Interviewer: The target is a carboxypeptidase regulatory-like domain-containing protein from Algoriphagus: MNWIKYYHTKNLLIFIFLLFFAQGCQEFIHDSFDTFQGVIVDKEGDPVSNLRLNFYSNSSLIYSITTDNLGAFKVVVPSKNLDDSYRLTAPSPFLFEVNQNEFIYTDRDLMLDPSLRDANGVIDLGTVILV

The starting binder is a nanobody, numbered sequentially along its chain: QVQLVQSGGGLVQAGGSLRLSCAASVRISSILFMGWYRQAPGKQRELVADITTKGHTNYADSGKGRFTISRDNAKNTVYLQMNRLKPEDTAVYYCHAYDYDAPNKDAWGQGTQVTVSS

Predicted structure:
């Protein structure tokens, strides 16, 4: 009688503990991805195809991508940290025209803010001007 | 600066359709691109769709396959046709224009409420 009661209690605690670890592991396995996407056009409204872009996380080059025949690009990264700095760099001599908070400037780098992602982990930059 | 006047919007049942209109104060052929953003309560403003002066379109994933952006130079107007509306599409919709040659390149419409009831 007492050993059965002790055994059930111990097994219940082990079961609860395992459920806790299983939930934690699933959360790590199901970490979200951030998708950055947009379309690059020139000042005439024509798509900029076959443009090579470098994608950086902090100071590290993650990979390079090339715009398609519609000027579209998509970058998919695992993202867990809002502290990471993401940027997309145009090849010399091209510049992005950036409009942020009513300030318009040109820069080689397009800064990407992962806090703007939607519930699906998507950041859509819209139409981006290359000059 | 371009002035944008929106029309359309309102309340619709889920699965219904709405057409938003945005008329510009200048020829839309001179505006590099025009489009629509939306903002739901407690959320950031997000792209819905845009279209360049050359007719190239860009759609956000949330409305792709359901929404169509178009332009009519004769009416000086850009349209957003929204089909198969969902409660998640409920937001204030803003027309946007990017006039590359203007000193203040961005112009925004007044906003129109779209409400999709289940």
């Amino acid at each position: 009688m007492n050993w059965i009661k002790y055994y059930h209690t111990k097994n219940l605690l082990i079961f609860i503990f395992l459920l806790f670890f299983a939930q934690g592991c699933q959360e790590f396995i199901h970490d979200s991805f951030d998708t950055f996407q947009g379309v690059i056009v020139d000042k005439e409204g024509d798509p900029v195809s076959n443009l090579r872009l470098n994608f950086y996380s902090n100071s590290s080059l993650i990979y390079s991508i090339t715009t398609d025949n519609l000027g579209a690009f998509k970058v998919v990264v695992p993202s867990k940290n809002l502290d990471d700095s993401y940027r997309l760099t145009a090849p010399s001599p091209f510049l992005f025209e950036v409009n942020q908070n009513e300030f318009i400037y040109t820069d080689r780098d397009l800064m990407l803010d992962p806090s703007l992602r939607d519930a699906n982990g998507v950041i859509d930059l819209g139409t981006v001007i290359l000059v | 600066q371009v002035q944008l006047v929106q029309s359309g919007g309102g309340l619709v049942q889920a699965g219904g359709s709405l057409r938003l209109s945005c008329a510009a104060s200048v020829r839309i052929s001179s505006i590099l691109f025009m489009g629509w953003y939306r903002q739901a309560p407690g959320k950031q403003r997000e792209l819905v769709a845009d279209i360049t002066t050359k007719g190239h379109t860009n759609y956000a994933d949330s409305g792709k396959g359901r929404f169509t952006i178009s332009r009519d130079n004769a009416k000086n107007t850009v349209y957003l046709q929204m089909n198969r509306l969902k409660p998640e599409d409920t937001a204030v919709y803003y027309c946007h224009a990017y006039d590359y040659d203007a000193p203040n390149k961005d112009a925004w419409g007044q906003g129109t409420q779209v409400t999709v009831s289940s």

How does it sit?

Designer: Every structure and outcome here is a model's prediction, not a measurement. In CDR1, Leu32 and Phe33 meet target Ile129. CDR2 lies along the target's Gly45 to Pro47 loop and reaches its strand residues Val39 and Thr127. CDR3 covers target Glu97, Asn99 and Ile104.

Interviewer: With that as the baseline, how does p.Asn58Tyr/p.Lys105Tyr change affinity?

Designer: It probably lowers it. Binder Asn58 rests against target Val39, while Lys105 touches target Ile104 and forms a salt bridge with Glu97. Two bulky rings may fit poorly, but the variant has no reliable pose to show that.

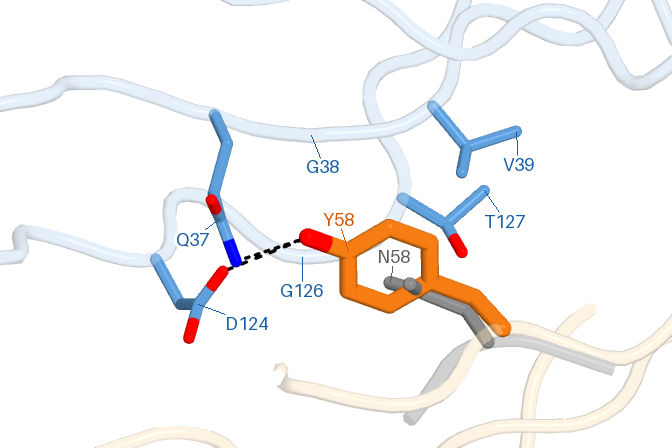
The p.Asn58Tyr site, with the old side chain gray, the new one orange, and target residues, including Val39 and Thr127, blue. In every panel, a dashed line is a polar contact in that particular model; the text goes by what most predictions agree on, which may be fewer bonds.

Interviewer: With p.Ala102Ser/p.Lys105Pro, would binding remain the same?

Designer: No, it is predicted to decrease. Binder Ala102 has no stable contact, and proline cannot keep lysine's salt bridge to target Glu97. With the new placement uncertain, neither replacement can be singled out.

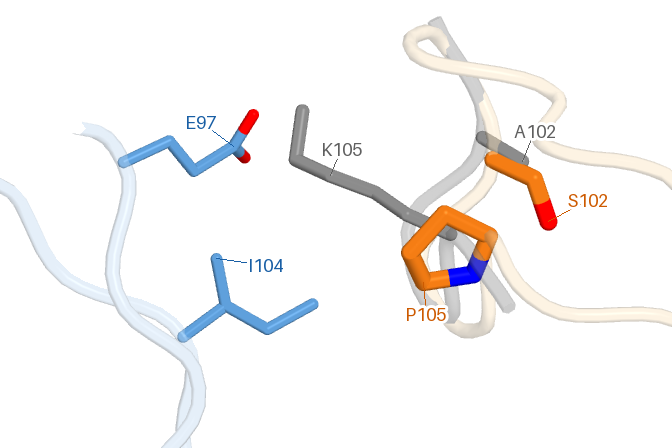
The p.Ala102Ser/p.Lys105Pro replacements, with target Glu97 and Ile104.

Interviewer: Is p.His56Tyr/p.Asp106Asn favourable?

Designer: Yes, strongly so in the prediction, and it becomes the baseline. Tyrosine keeps histidine's contact with target Pro47, and asparagine keeps the hydrogen bond to target Asn99. Binder Tyr98 gains packing against target Asn99 and Ile104. Tyrosine often stacks well on proline, and shedding a negative charge may suit this acidic surface; either could contribute.

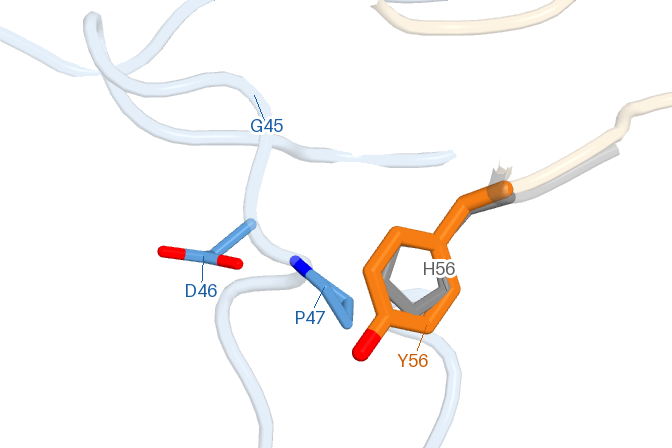
The p.His56Tyr site beside target Gly45, Asp46 and Pro47.

Interviewer: Does p.Phe33Leu/p.Lys105Pro make the binder less effective?

Designer: No, it is predicted to bind far better, and both replacements join the baseline. Leu33 retains contact with target Thr127 and Ile129. Pro105 gives up the salt bridge but stays against target Ile104. Binder Asn58 gains a hydrogen bond to target Thr127, while Leu32 leaves target Glu44. Since proline also appears in a losing design, the smaller leucine or the changed background may make the difference.

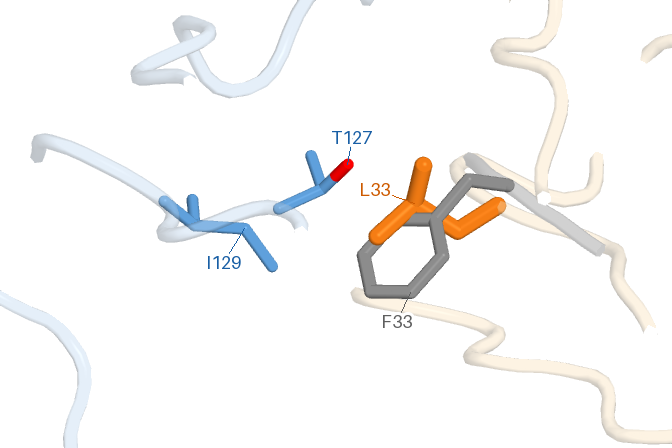
The p.Phe33Leu site beside target Thr127 and Ile129.

Interviewer: How would you classify p.Leu32Val/p.Tyr56Phe?

Designer: As sharply reducing predicted affinity. Leu32 lies against target Lys43 and Ile129, which the shorter valine only grazes. Phenylalanine, lacking tyrosine's hydroxyl, keeps target Pro47 but loses Asp46. Reach may matter at both positions.

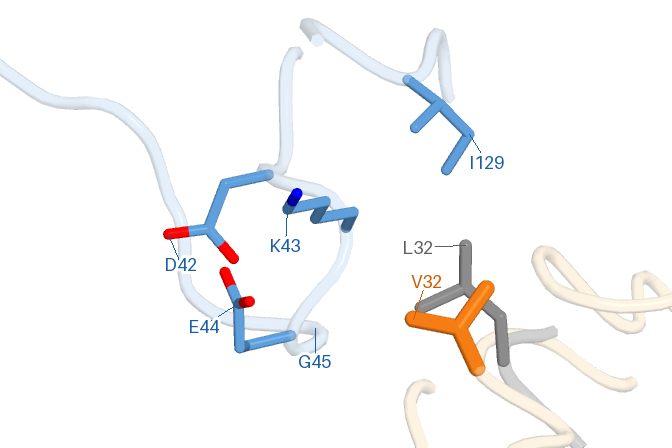
The p.Leu32Val site beside target Lys43 and Ile129.

Interviewer: What does p.Leu32Arg/p.Asn106Phe do to affinity?

Designer: It probably lowers it greatly, and no dependable pose emerges. Arginine would bring positive charge near target Lys43, and phenylalanine's side chain cannot reproduce the hydrogen bond to target Asn99.

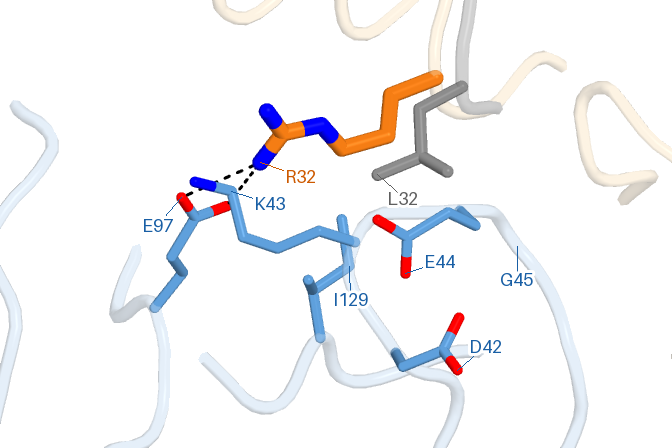
The p.Leu32Arg site with target Lys43, Glu97 and Ile129.

Interviewer: If p.Leu32Ile/p.Pro105Trp were the only difference, would binding hold steady?

Designer: No, it is expected to fall steeply. Isoleucine preserves leucine's contacts, but tryptophan finds no lasting partner where proline meets target Ile104. Hydrogen bonds from binder Asn58 and Asp61 to target Thr127 and Gln37 disappear as other contacts form, suggesting a shifted fit.

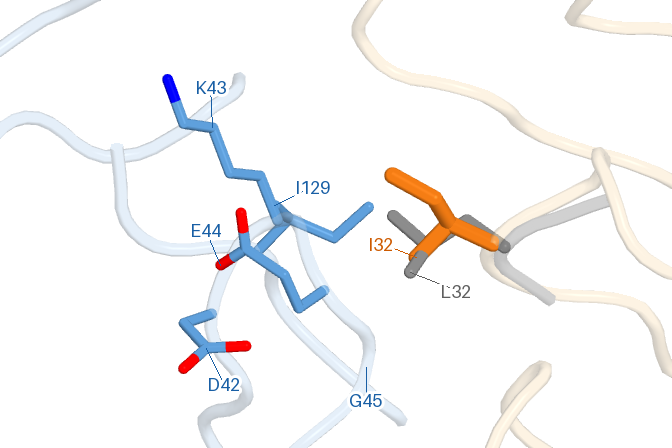
The p.Leu32Ile site beside target Lys43 and Ile129.

Interviewer: Would p.Tyr56His/p.Tyr100Leu be a favourable change?

Designer: No, it is modelled as highly unfavourable. Histidine keeps target Pro47 but loses Asp46. Binder Tyr100 spans target Lys43, Glu97 and Val131, whereas leucine reaches only Lys43. Both replacements appear to thin the interface.

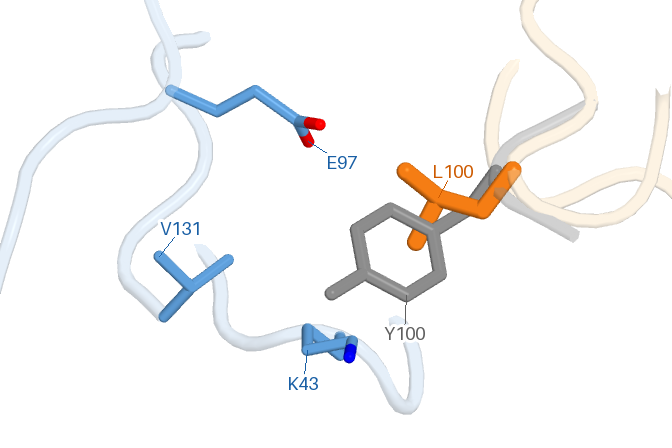
The p.Tyr100Leu site with target Lys43, Glu97 and Val131.

Interviewer: Does p.Leu33Ile/p.Thr52Pro render the binder less effective?

Designer: Yes, predicted binding weakens. Isoleucine still meets target Thr127 and Ile129. Proline touches target Val41 and Thr127 but forfeits threonine's hydrogen bond to the Gly45 backbone. Binder Asp50 gains contacts while Tyr56 leaves target Asp46 and Pro47, so CDR2 may be slipping off that loop.

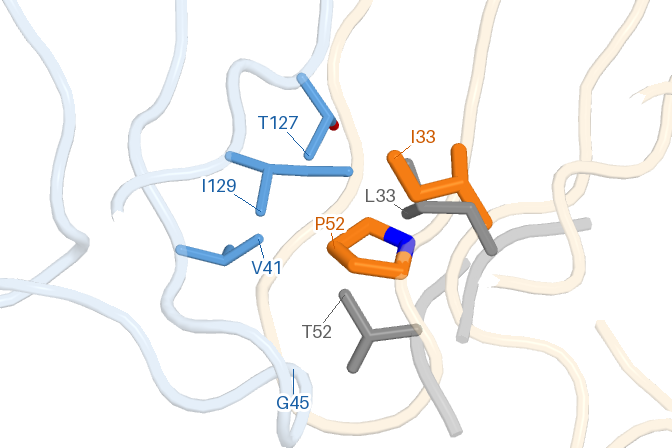
The p.Leu33Ile/p.Thr52Pro replacements, with target Val41, Gly45, Thr127 and Ile129.

Interviewer: Is p.Thr52Ile/p.Pro105Ser affinity-enhancing, affinity-reducing or neutral?

Designer: Strongly affinity-reducing, by prediction. Isoleucine lacks threonine's hydroxyl for bonding to target Gly45, and serine offers target Ile104 less nonpolar surface than proline. That is chemical inference, since the variant cannot be placed confidently.

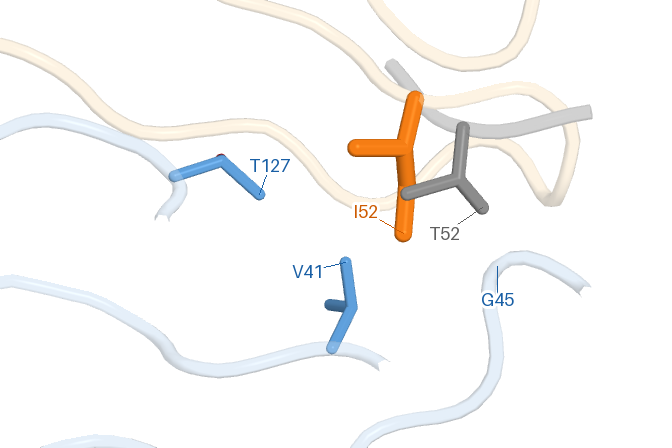
The p.Thr52Ile site with target Val41, Gly45 and Thr127.

Interviewer: How does p.Leu32His/p.Tyr56Leu affect affinity?

Designer: It probably lowers it a great deal. The new contacts are uncertain, but histidine would put a polar ring by target Ile129, and leucine removes the aromatic face lying on target Pro47.

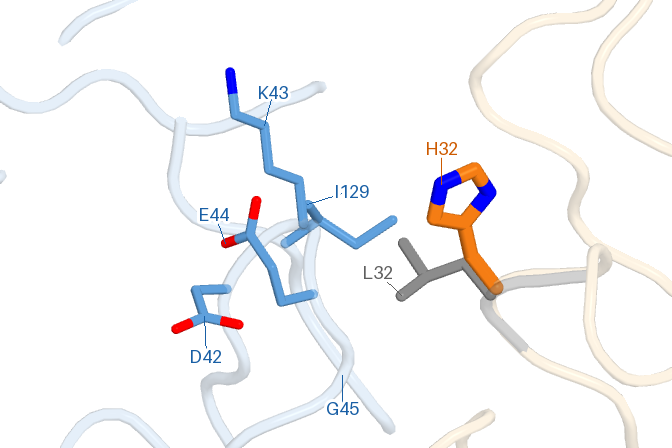
The p.Leu32His replacement overlaid on the baseline pose, near target Lys43 and Ile129.

Interviewer: Would binding stay the same with p.Leu32Ala/p.Asp50Tyr?

Designer: No, computed binding drops sharply, with no trustworthy pose. Alanine is probably too short to fill leucine's place against target Lys43 and Ile129, and tyrosine may crowd the spot where Asp50 hydrogen-bonds to target Thr127.

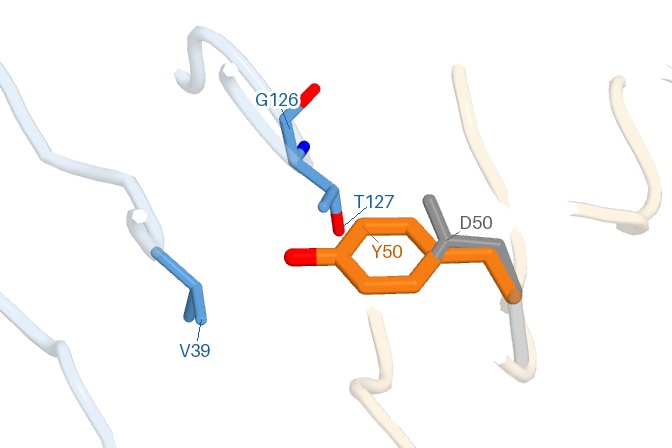
The p.Asp50Tyr replacement overlaid on the baseline pose, near target Val39, Gly126 and Thr127.

Interviewer: Does p.Leu33Tyr/p.Thr52Leu favour binding?

Designer: No, the prediction is very unfavourable. Tyrosine keeps target Thr127 but loses Ile129. Leucine touches target Val41 and Gly45 without threonine's hydrogen bond, and binder Glu46 ends up near the like-charged target Asp118. The larger side chains may displace the binder.

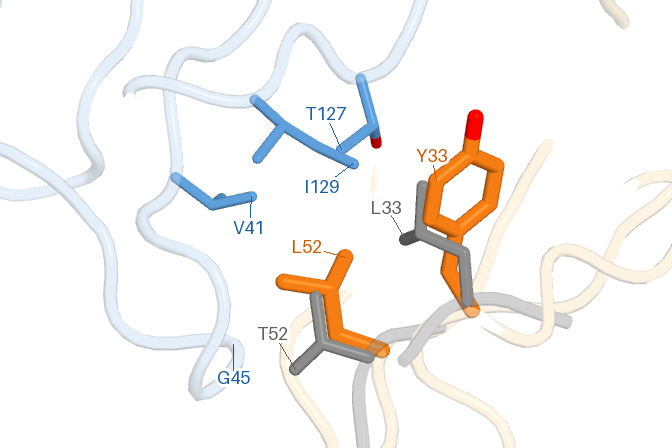
The p.Leu33Tyr/p.Thr52Leu replacements, with target Val41, Gly45, Thr127 and Ile129.

Interviewer: Is the binder less effective with p.Leu32Arg/p.Lys54Tyr?

Designer: Yes, far less, according to the model. Its placement is unresolved, but arginine again puts charge in leucine's packing site, and tyrosine cannot form lysine's salt bridge with target Asp46.

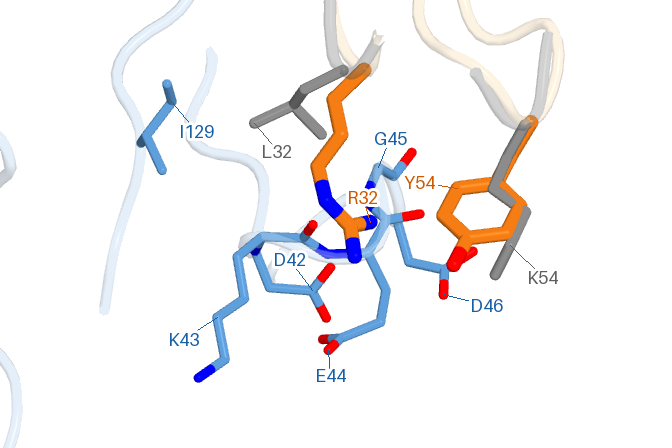
The p.Leu32Arg/p.Lys54Tyr replacements overlaid on the baseline pose, near target Lys43, Asp46 and Ile129.

Interviewer: Which class does p.Tyr98Glu/p.Asn106Asp fall into?

Designer: Affinity-reducing, by a large predicted margin. Binder Tyr98 hydrogen-bonds to target Glu97 and lies against Ile104 and Ile129, while Asn106 bonds to target Asn99. Losing the ring and adding negative charges near Glu97 could both hurt, though no clear pose confirms it.

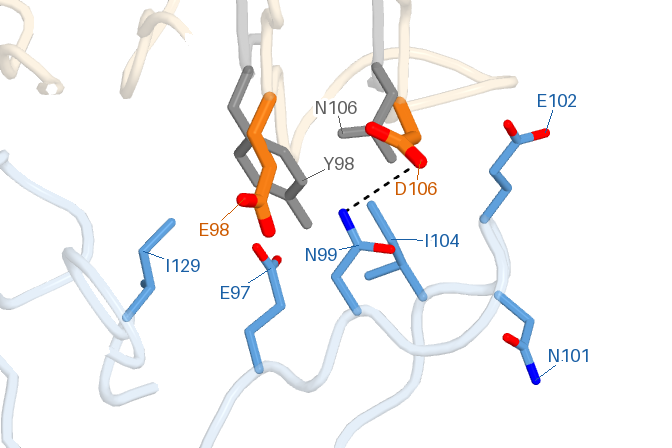
The p.Tyr98Glu/p.Asn106Asp replacements, with target Glu97, Asn99, Ile104 and Ile129.

Interviewer: How does p.Asp50Tyr/p.Thr53His change affinity?

Designer: It probably lowers it severely. Tyrosine again may disrupt the hydrogen bond to target Thr127. Binder Thr53 only brushes target Glu44 and Gly45, and without a reliable pose, histidine's part is unexplained.

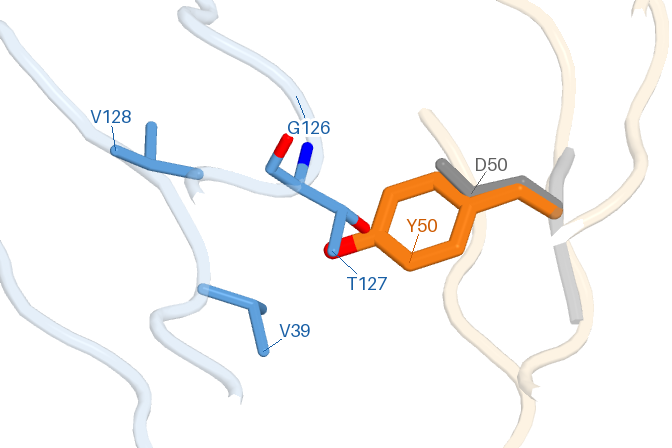
The p.Asp50Tyr replacement overlaid on the baseline pose, near target Val39, Thr127 and Val128.

Interviewer: Which design ranks best overall?

Designer: The one carrying p.Phe33Leu/p.His56Tyr/p.Lys105Pro/p.Asp106Asn, which has a confidently modelled interface and is predicted to bind far better than the start: QVQLVQSGGGLVQAGGSLRLSCAASVRISSILLMGWYRQAPGKQRELVADITTKGYTNYADSGKGRFTISRDNAKNTVYLQMNRLKPEDTAVYYCHAYDYDAPNPNAWGQGTQVTVSS

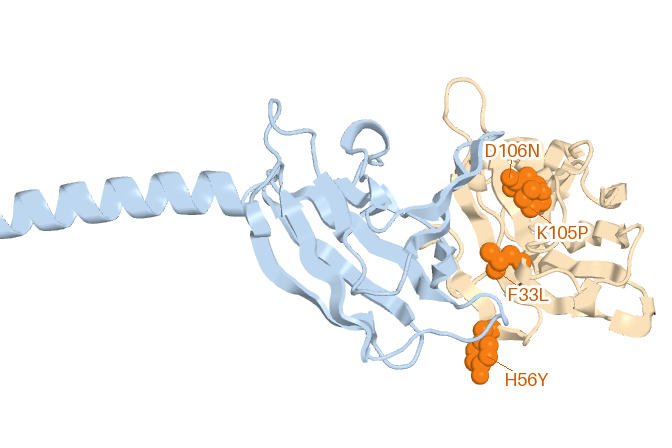
The whole final complex, with the target pale blue, the binder pale orange, and side chains that differ from the start as orange spheres.

Interviewer: What does this target want from a binder?

Designer: Replacements come in pairs, so individual preferences are inferred. The predictions favour leucines at binder positions 32 and 33 around target Ile129. Along the target's Gly45 to Pro47 loop, they favour Thr52 for its hydrogen bond, Lys54 for its salt bridge and Tyr56 for its ring. Compact, polar Asp50 and Asn58 bond to target Thr127, and Asp61 to target Gln37. In CDR3, they favour tyrosines at 98 and 100 around target Glu97, Pro105 against target Ile104, and neutral Asn106 facing target Asn99.

They disfavour short, polar or charged residues at binder position 32, bulky rings at 33, 50 or 105, nonpolar substitutes for Thr52, and added negative charge in CDR3.